# A nanobody against a DUF5615 domain-containing protein

The target is a DUF5615 domain-containing protein from Nostoc sp. PCC 7107. All structures and binding effects here are model predictions, not experimental findings.

Target: MFWAYLELRLSRTGLSDEEQLAISTEQQRVFYTFNVSDFCQLHSLYIIEKRIHSGIVISTQDYSIGEQMRRVLKLMTTKSAENMENQLVFLSAYPEE

Starting nanobody: QVQLQESGGGLVQAGGSLRLSCAASGNTFRIMAAGWYRQAPGKEREFVAGIASNGRTKYADSVKGRFTISRDNAKNTVYLQMNSLKPEDTAVYYCAVLQRVLGGYYTLQQYWGQGTQVTVSS

Residues are numbered sequentially along each chain, without an antibody numbering scheme.

The nanobody sits over the target helix spanning C40 to E49. Its CDR2 hydrogen-bonds to target Q41 and covers L45, while A33, L98, L108 and the framework's Y37 and F47 gather around target S44, I47 and I48. CDR3's Y106 reaches the target's strand residues L88 and F90. Each mutant is made from, and compared with, the working design: the best so far, initially this one.

## M32I, A34L and N54W

What is the impact of these changes on binding strength?

Prediction: Binding strength decreases sharply, and no reliable pose emerges. In the working design, CDR1's M32 backbone bonds to target S44, A34 grazes I48, and CDR2's N54 backbone bonds to Q41. Added bulk at 34 and 54 may crowd the helix.

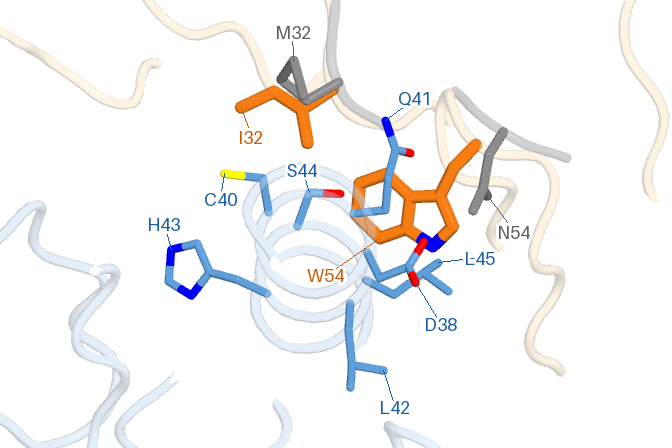
N54W and M32I overlaid on the earlier pose near target Q41 and S44, with old side chains gray, new ones orange and target residues blue. Each close-up shows one of several predicted models, with close polar atoms joined by dashes; the discussion ignores those that don't recur across predictions.

## N54H, R56M and L98M

How do these changes affect the bound state?

Prediction: The bound state is destabilised, and the binder sits elsewhere. The original residues meet target Q41, L45 and the S44/I47/I48 patch. Instead, H54 meets target G66 and M69, M56 meets R70 and E96, and M98 meets M76, apparently a poorer site.

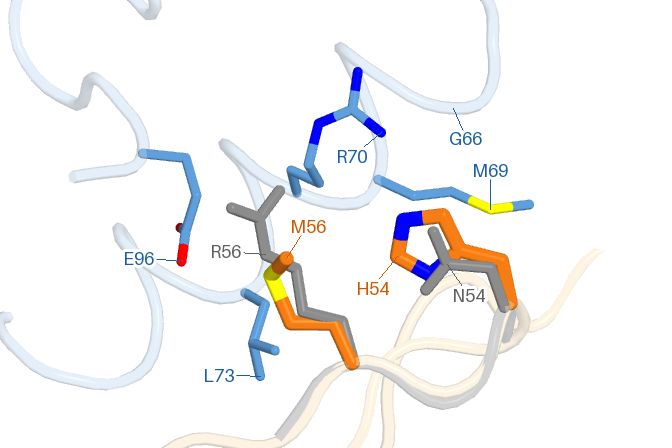
N54H and R56M near target G66, M69, R70 and E96, with the old binder overlaid on the new pose.

## G35L, R56N and A96R

Do these changes strengthen, weaken or preserve binding?

Prediction: They weaken it greatly, leaving the placement uncertain. Binder G35 and A96 both skim target I48, so larger side chains may not fit. Asparagine also shortens the side chain lying against target L45.

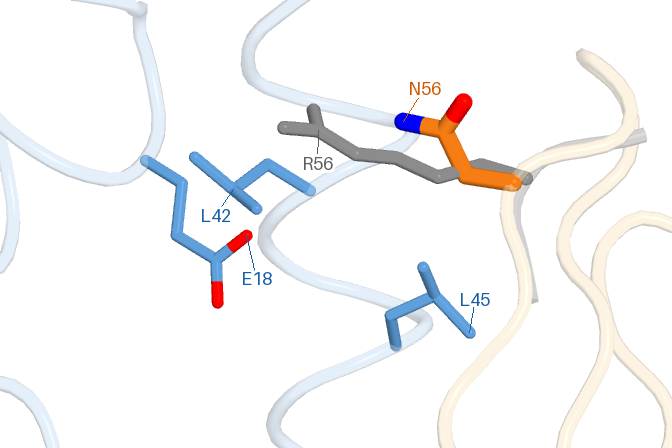
R56N overlaid on the earlier pose beside target E18, L42 and L45.

## G35D, I51L and L98R

Do these changes reduce affinity for the target?

Prediction: Yes, affinity seems to fall steeply, with no dependable pose. Binder G35 and L98 face target I48, and I51 only brushes L45. Burying new charges against the hydrophobic I48 is probably costly.

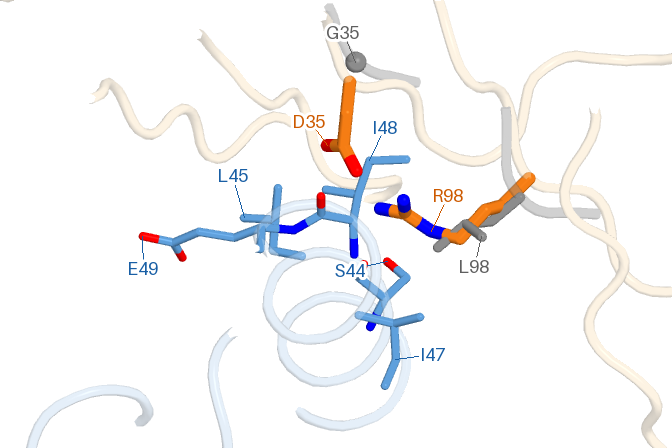
L98R and G35D overlaid on the earlier pose around target S44, I47 and I48.

## N54I, Y106A and Q110R

Is this mutant a downgrade from the working design?

Prediction: No, essentially a lateral move, and it is not kept. A106 gives up tyrosine's contacts with target C40, H43 and F90, scarcely reaching L88. I54 still touches target Q41 but loses its backbone bond, while binder G55 gains one.

Where Q110 only grazed target I48, R110 bonds to the I47 and I48 backbone, though near the like-charged K50. Gains and losses may cancel.

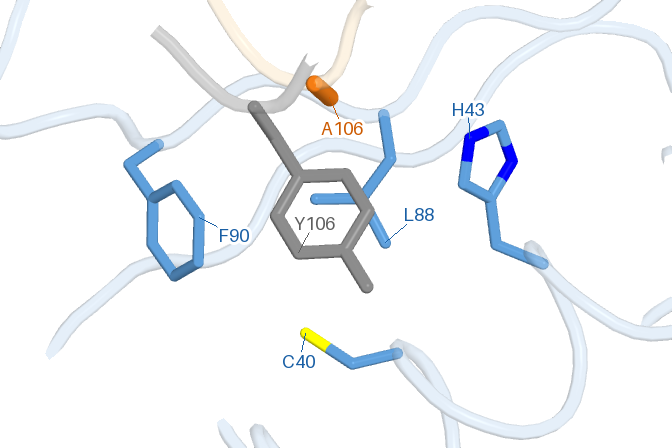
Y106A beside target C40, H43, L88 and F90.

## S53Q and R56N

Are these changes bad news for binding?

Prediction: Yes, very bad news; the model cannot place the binder with confidence. Binder S53 bonds to target Q41 through backbone and side chain, a geometry that longer glutamine may spoil. N56 may also cover target L45 less well than arginine.

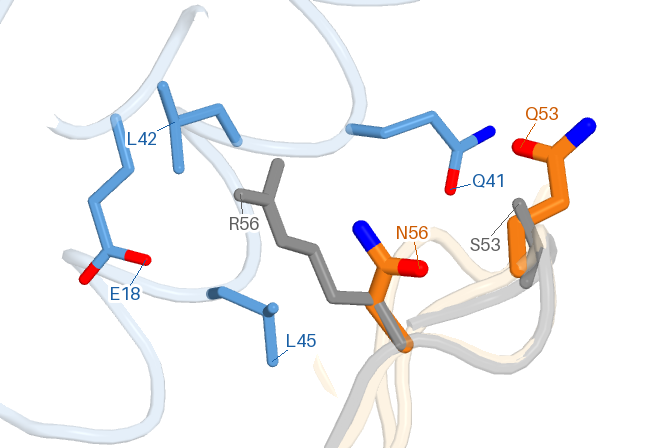
R56N and S53Q overlaid on the earlier pose near target Q41 and L45.

## S53K, L98M and Y106F

What do these changes do to binding strength?

Prediction: Binding strength drops heavily, and the pose is unresolved. Lysine replaces the short serine bonded to target Q41, and methionine reshapes the contact with I47 and I48. These seem likelier causes than losing Y106's hydroxyl, since an earlier mutant tolerated losing its whole ring.

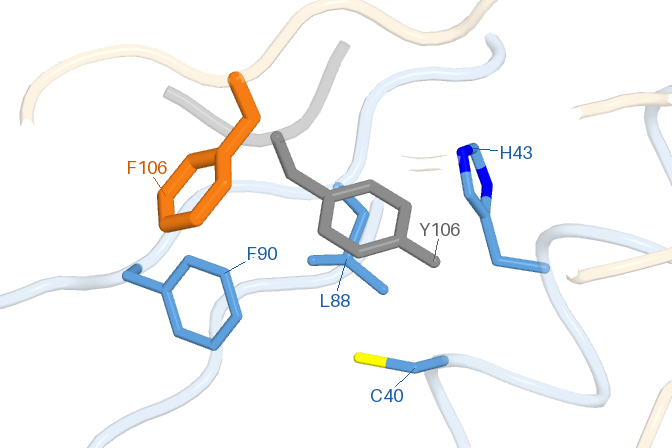
Y106F overlaid on the earlier pose beside target C40, H43, L88 and F90.

## A52L, N54D and R56H

How would you characterise their impact on the bound state?

Prediction: The bound state is strongly destabilised, with no trustworthy pose. Binder A52 and R56 flank target L45, and N54 meets Q41. Leucine may overfill alanine's space, while the other changes make CDR2 more negative near the target's acidic E18 and D38.

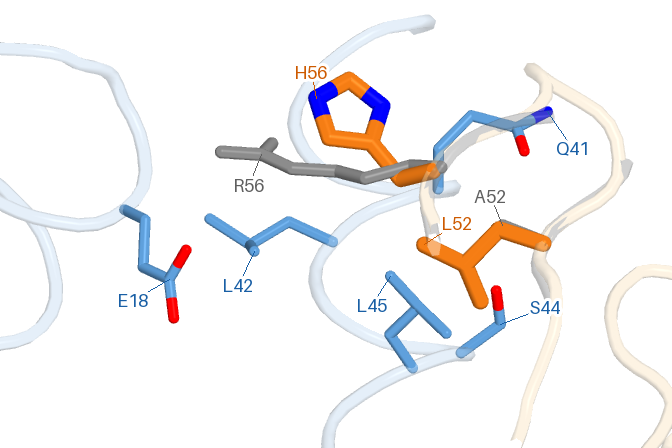
A52L and R56H overlaid on the earlier pose near target Q41, L42 and L45.

## M32F and N54S

What is your best estimate of their effect on binding?

Prediction: They weaken it. S54 keeps the backbone bond to target Q41 and adds a side-chain bond. However, F32 touches target S44 without M32's backbone bond, binder A33 leaves S44, and L108 leaves I47. A looser fit along the helix seems to outweigh the gain.

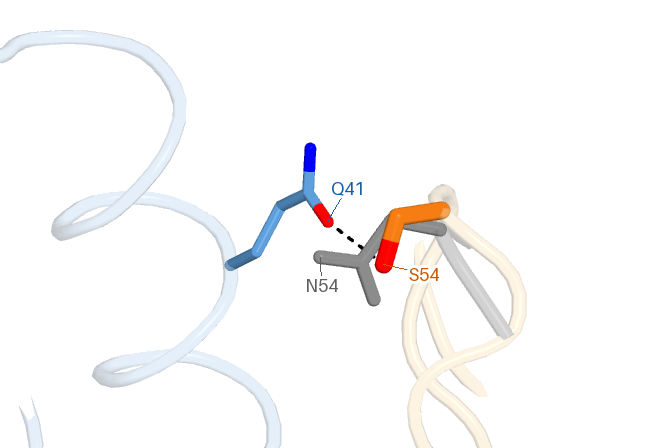
N54S beside target Q41.

## A52T and L98I

Does this pair lower affinity?

Prediction: Yes, affinity seems far lower, and no convincing pose remains. Binder A52 rests against target L45, and L98 against S44, I47 and I48. Both replacements branch next to the backbone, which may fit these close contacts poorly.

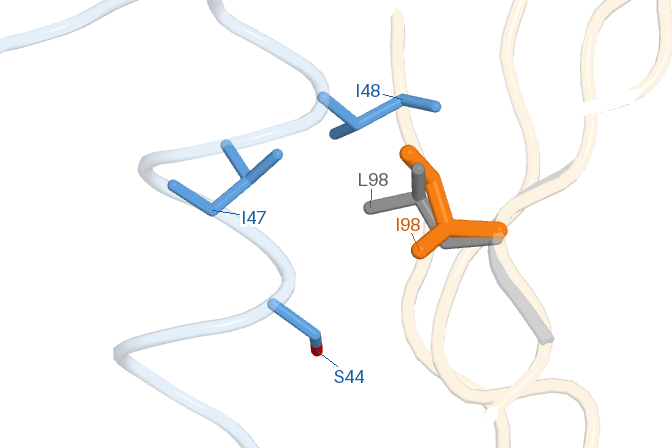
L98I overlaid on the earlier pose beside target S44, I47 and I48.

## L98F and R100T

Should this mutant be considered a downgrade?

Prediction: Yes, a major downgrade, without a well-defined pose. Binder R100 only brushes target F90, so suspicion falls on position 98, where a rigid ring may not fit against target I47 and I48.

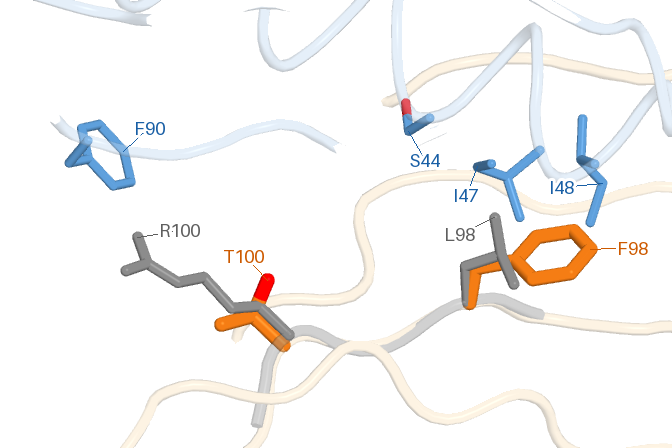
L98F and R100T overlaid on the earlier pose near target I47, I48 and F90.

## L98H and L108R

Is this pair bad news for the binder?

Prediction: Yes, very bad news, and the binder's position becomes uncertain. Both CDR3 leucines cover target S44 and I47. Polar or charged replacements probably suit this largely hydrophobic patch poorly.

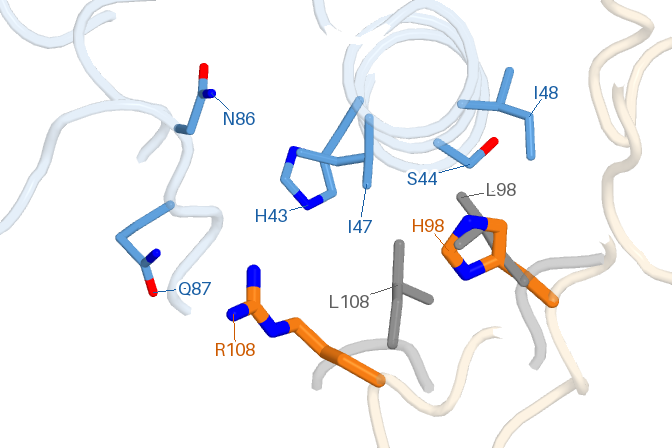
L108R and L98H overlaid on the earlier pose near target S44, I47 and I48.

## A52S, K58R and Y105M

How does binding strength respond to these changes?

Prediction: Binding strength increases, and this becomes the working design. S52 stays small and keeps alanine's contact with target L45. R58 still lies against target L45 and E49, near the like-charged R51, but forms a salt bridge to E49 where lysine paired with E18.

M105 trades tyrosine's contact with target A93 for a faint one with Y94. Arginine's broad charged group may help, but no change is isolated.

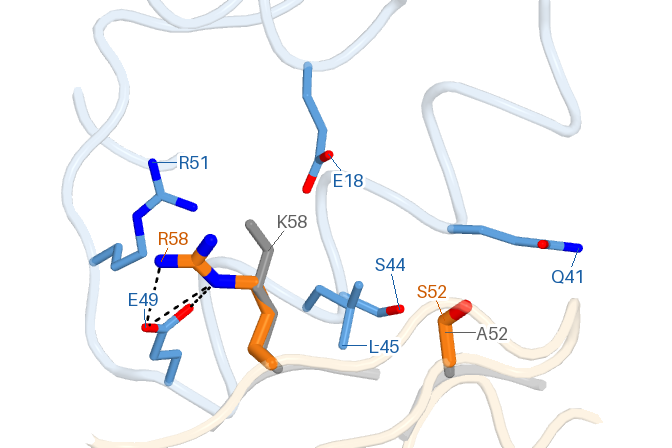
K58R and A52S near target E18, Q41, L45, E49 and R51.

## S52F, N54Y and Y106F

What happens to the bound state with these changes?

Prediction: It is severely destabilised, and no credible pose is found. Rings replace the compact S52 and N54, plausibly crowding target L45 and Q41. F106 removes only a hydroxyl from the residue facing target C40, H43, L88 and F90.

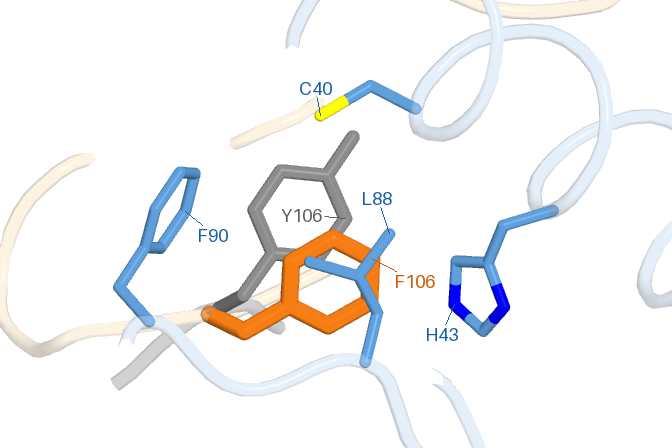
Y106F overlaid on the earlier pose near target C40, H43, L88 and F90.

## A34G and R56W

Does this pair strengthen, weaken or preserve binding?

Prediction: It strengthens it, by this estimate, and becomes the working design. R56 touches target L45 and, in the previous working design, forms a salt bridge with D17. W56 gives up that bridge but spreads across target D38, Q41, L42 and L45.

G34 grazes target I48 as alanine did, while binder Y37 loses its close packing with I48. Tryptophan's wider coverage of the leucines is the likelier benefit, though the changes come together.

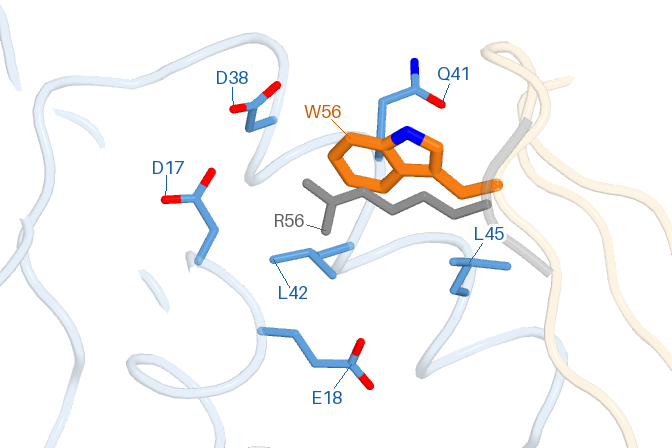
R56W among target D17, E18, D38, Q41, L42 and L45.

## M32L, S52T and R58K

Is affinity reduced by these changes?

Prediction: Yes, affinity seems greatly reduced. L32 loses the backbone bond to target S44, binder A33 leaves I48, and W56 leaves L45. T52 retains the bond to target Q41 that S52 now makes, and K58 retains the E18 salt bridge that R58 now makes. The lost helix contacts may matter most, though they hardly explain so large a drop.

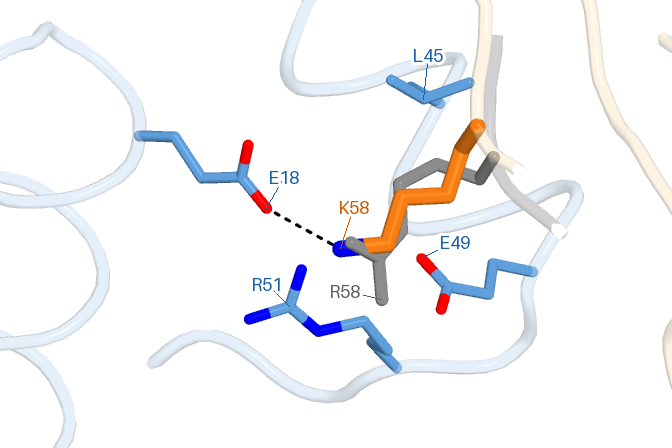
R58K beside target E18, L45, E49 and R51.

## A33S and R58F

Is this mutant a step down from the working design?

Prediction: Yes, a large one, with no reliable pose. Serine brings a hydroxyl to where A33 meets target S44 and the hydrophobic I48. Phenylalanine cannot replace R58's salt bridge to target E18. Either could be costly.

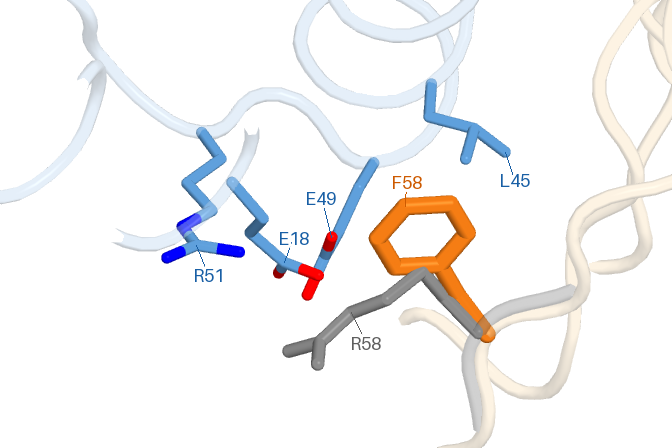
R58F overlaid on the earlier pose beside target E18, L45, E49 and R51.

## The resulting design

The best design carries A34G, A52S, R56W, K58R and Y105M. It is predicted to bind far better than the start, with a confidently modelled interface.

Final nanobody: QVQLQESGGGLVQAGGSLRLSCAASGNTFRIMAGGWYRQAPGKEREFVAGISSNGWTRYADSVKGRFTISRDNAKNTVYLQMNSLKPEDTAVYYCAVLQRVLGGMYTLQQYWGQGTQVTVSS

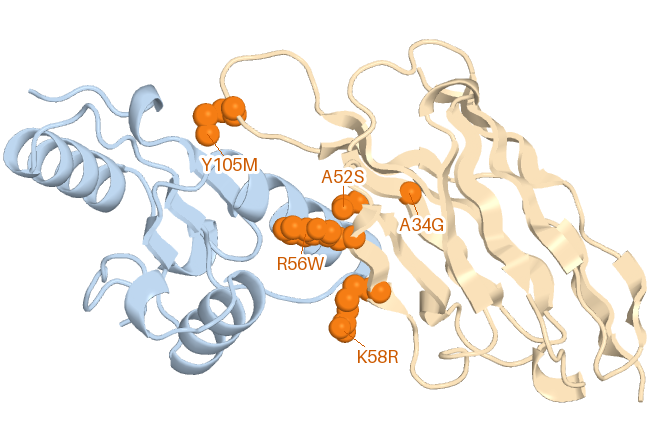
The final complex, with the target pale blue, the binder pale orange and side chains that differ from the start as orange spheres.

## What this target wants

The predictions favor a close fit along the target's C40 to E49 helix. Because changes come in groups, individual preferences remain inferences.

Around target S44, I47 and I48, they favor leucines at binder 98 and 108, small residues at 33 to 35, and M32 with its backbone bond. Every mutant altering 32 or 98 fares worse. Framework Y37 and F47 complete the contact at target I48 to K50.

Around target Q41 and L45, they favor a small residue at binder 52, hydrogen-bonding S53 and N54, and a broad tryptophan at 56. Position 58 suits a positive residue, preferably arginine, within reach of target E18 or E49. Binder Y106 covers target C40, H43, L88 and F90, although its loss is tolerated alongside N54I and Q110R.

The predictions argue against bulk at binder 34, 35 and 52, long side chains at 53, and new charges buried against target I47 and I48.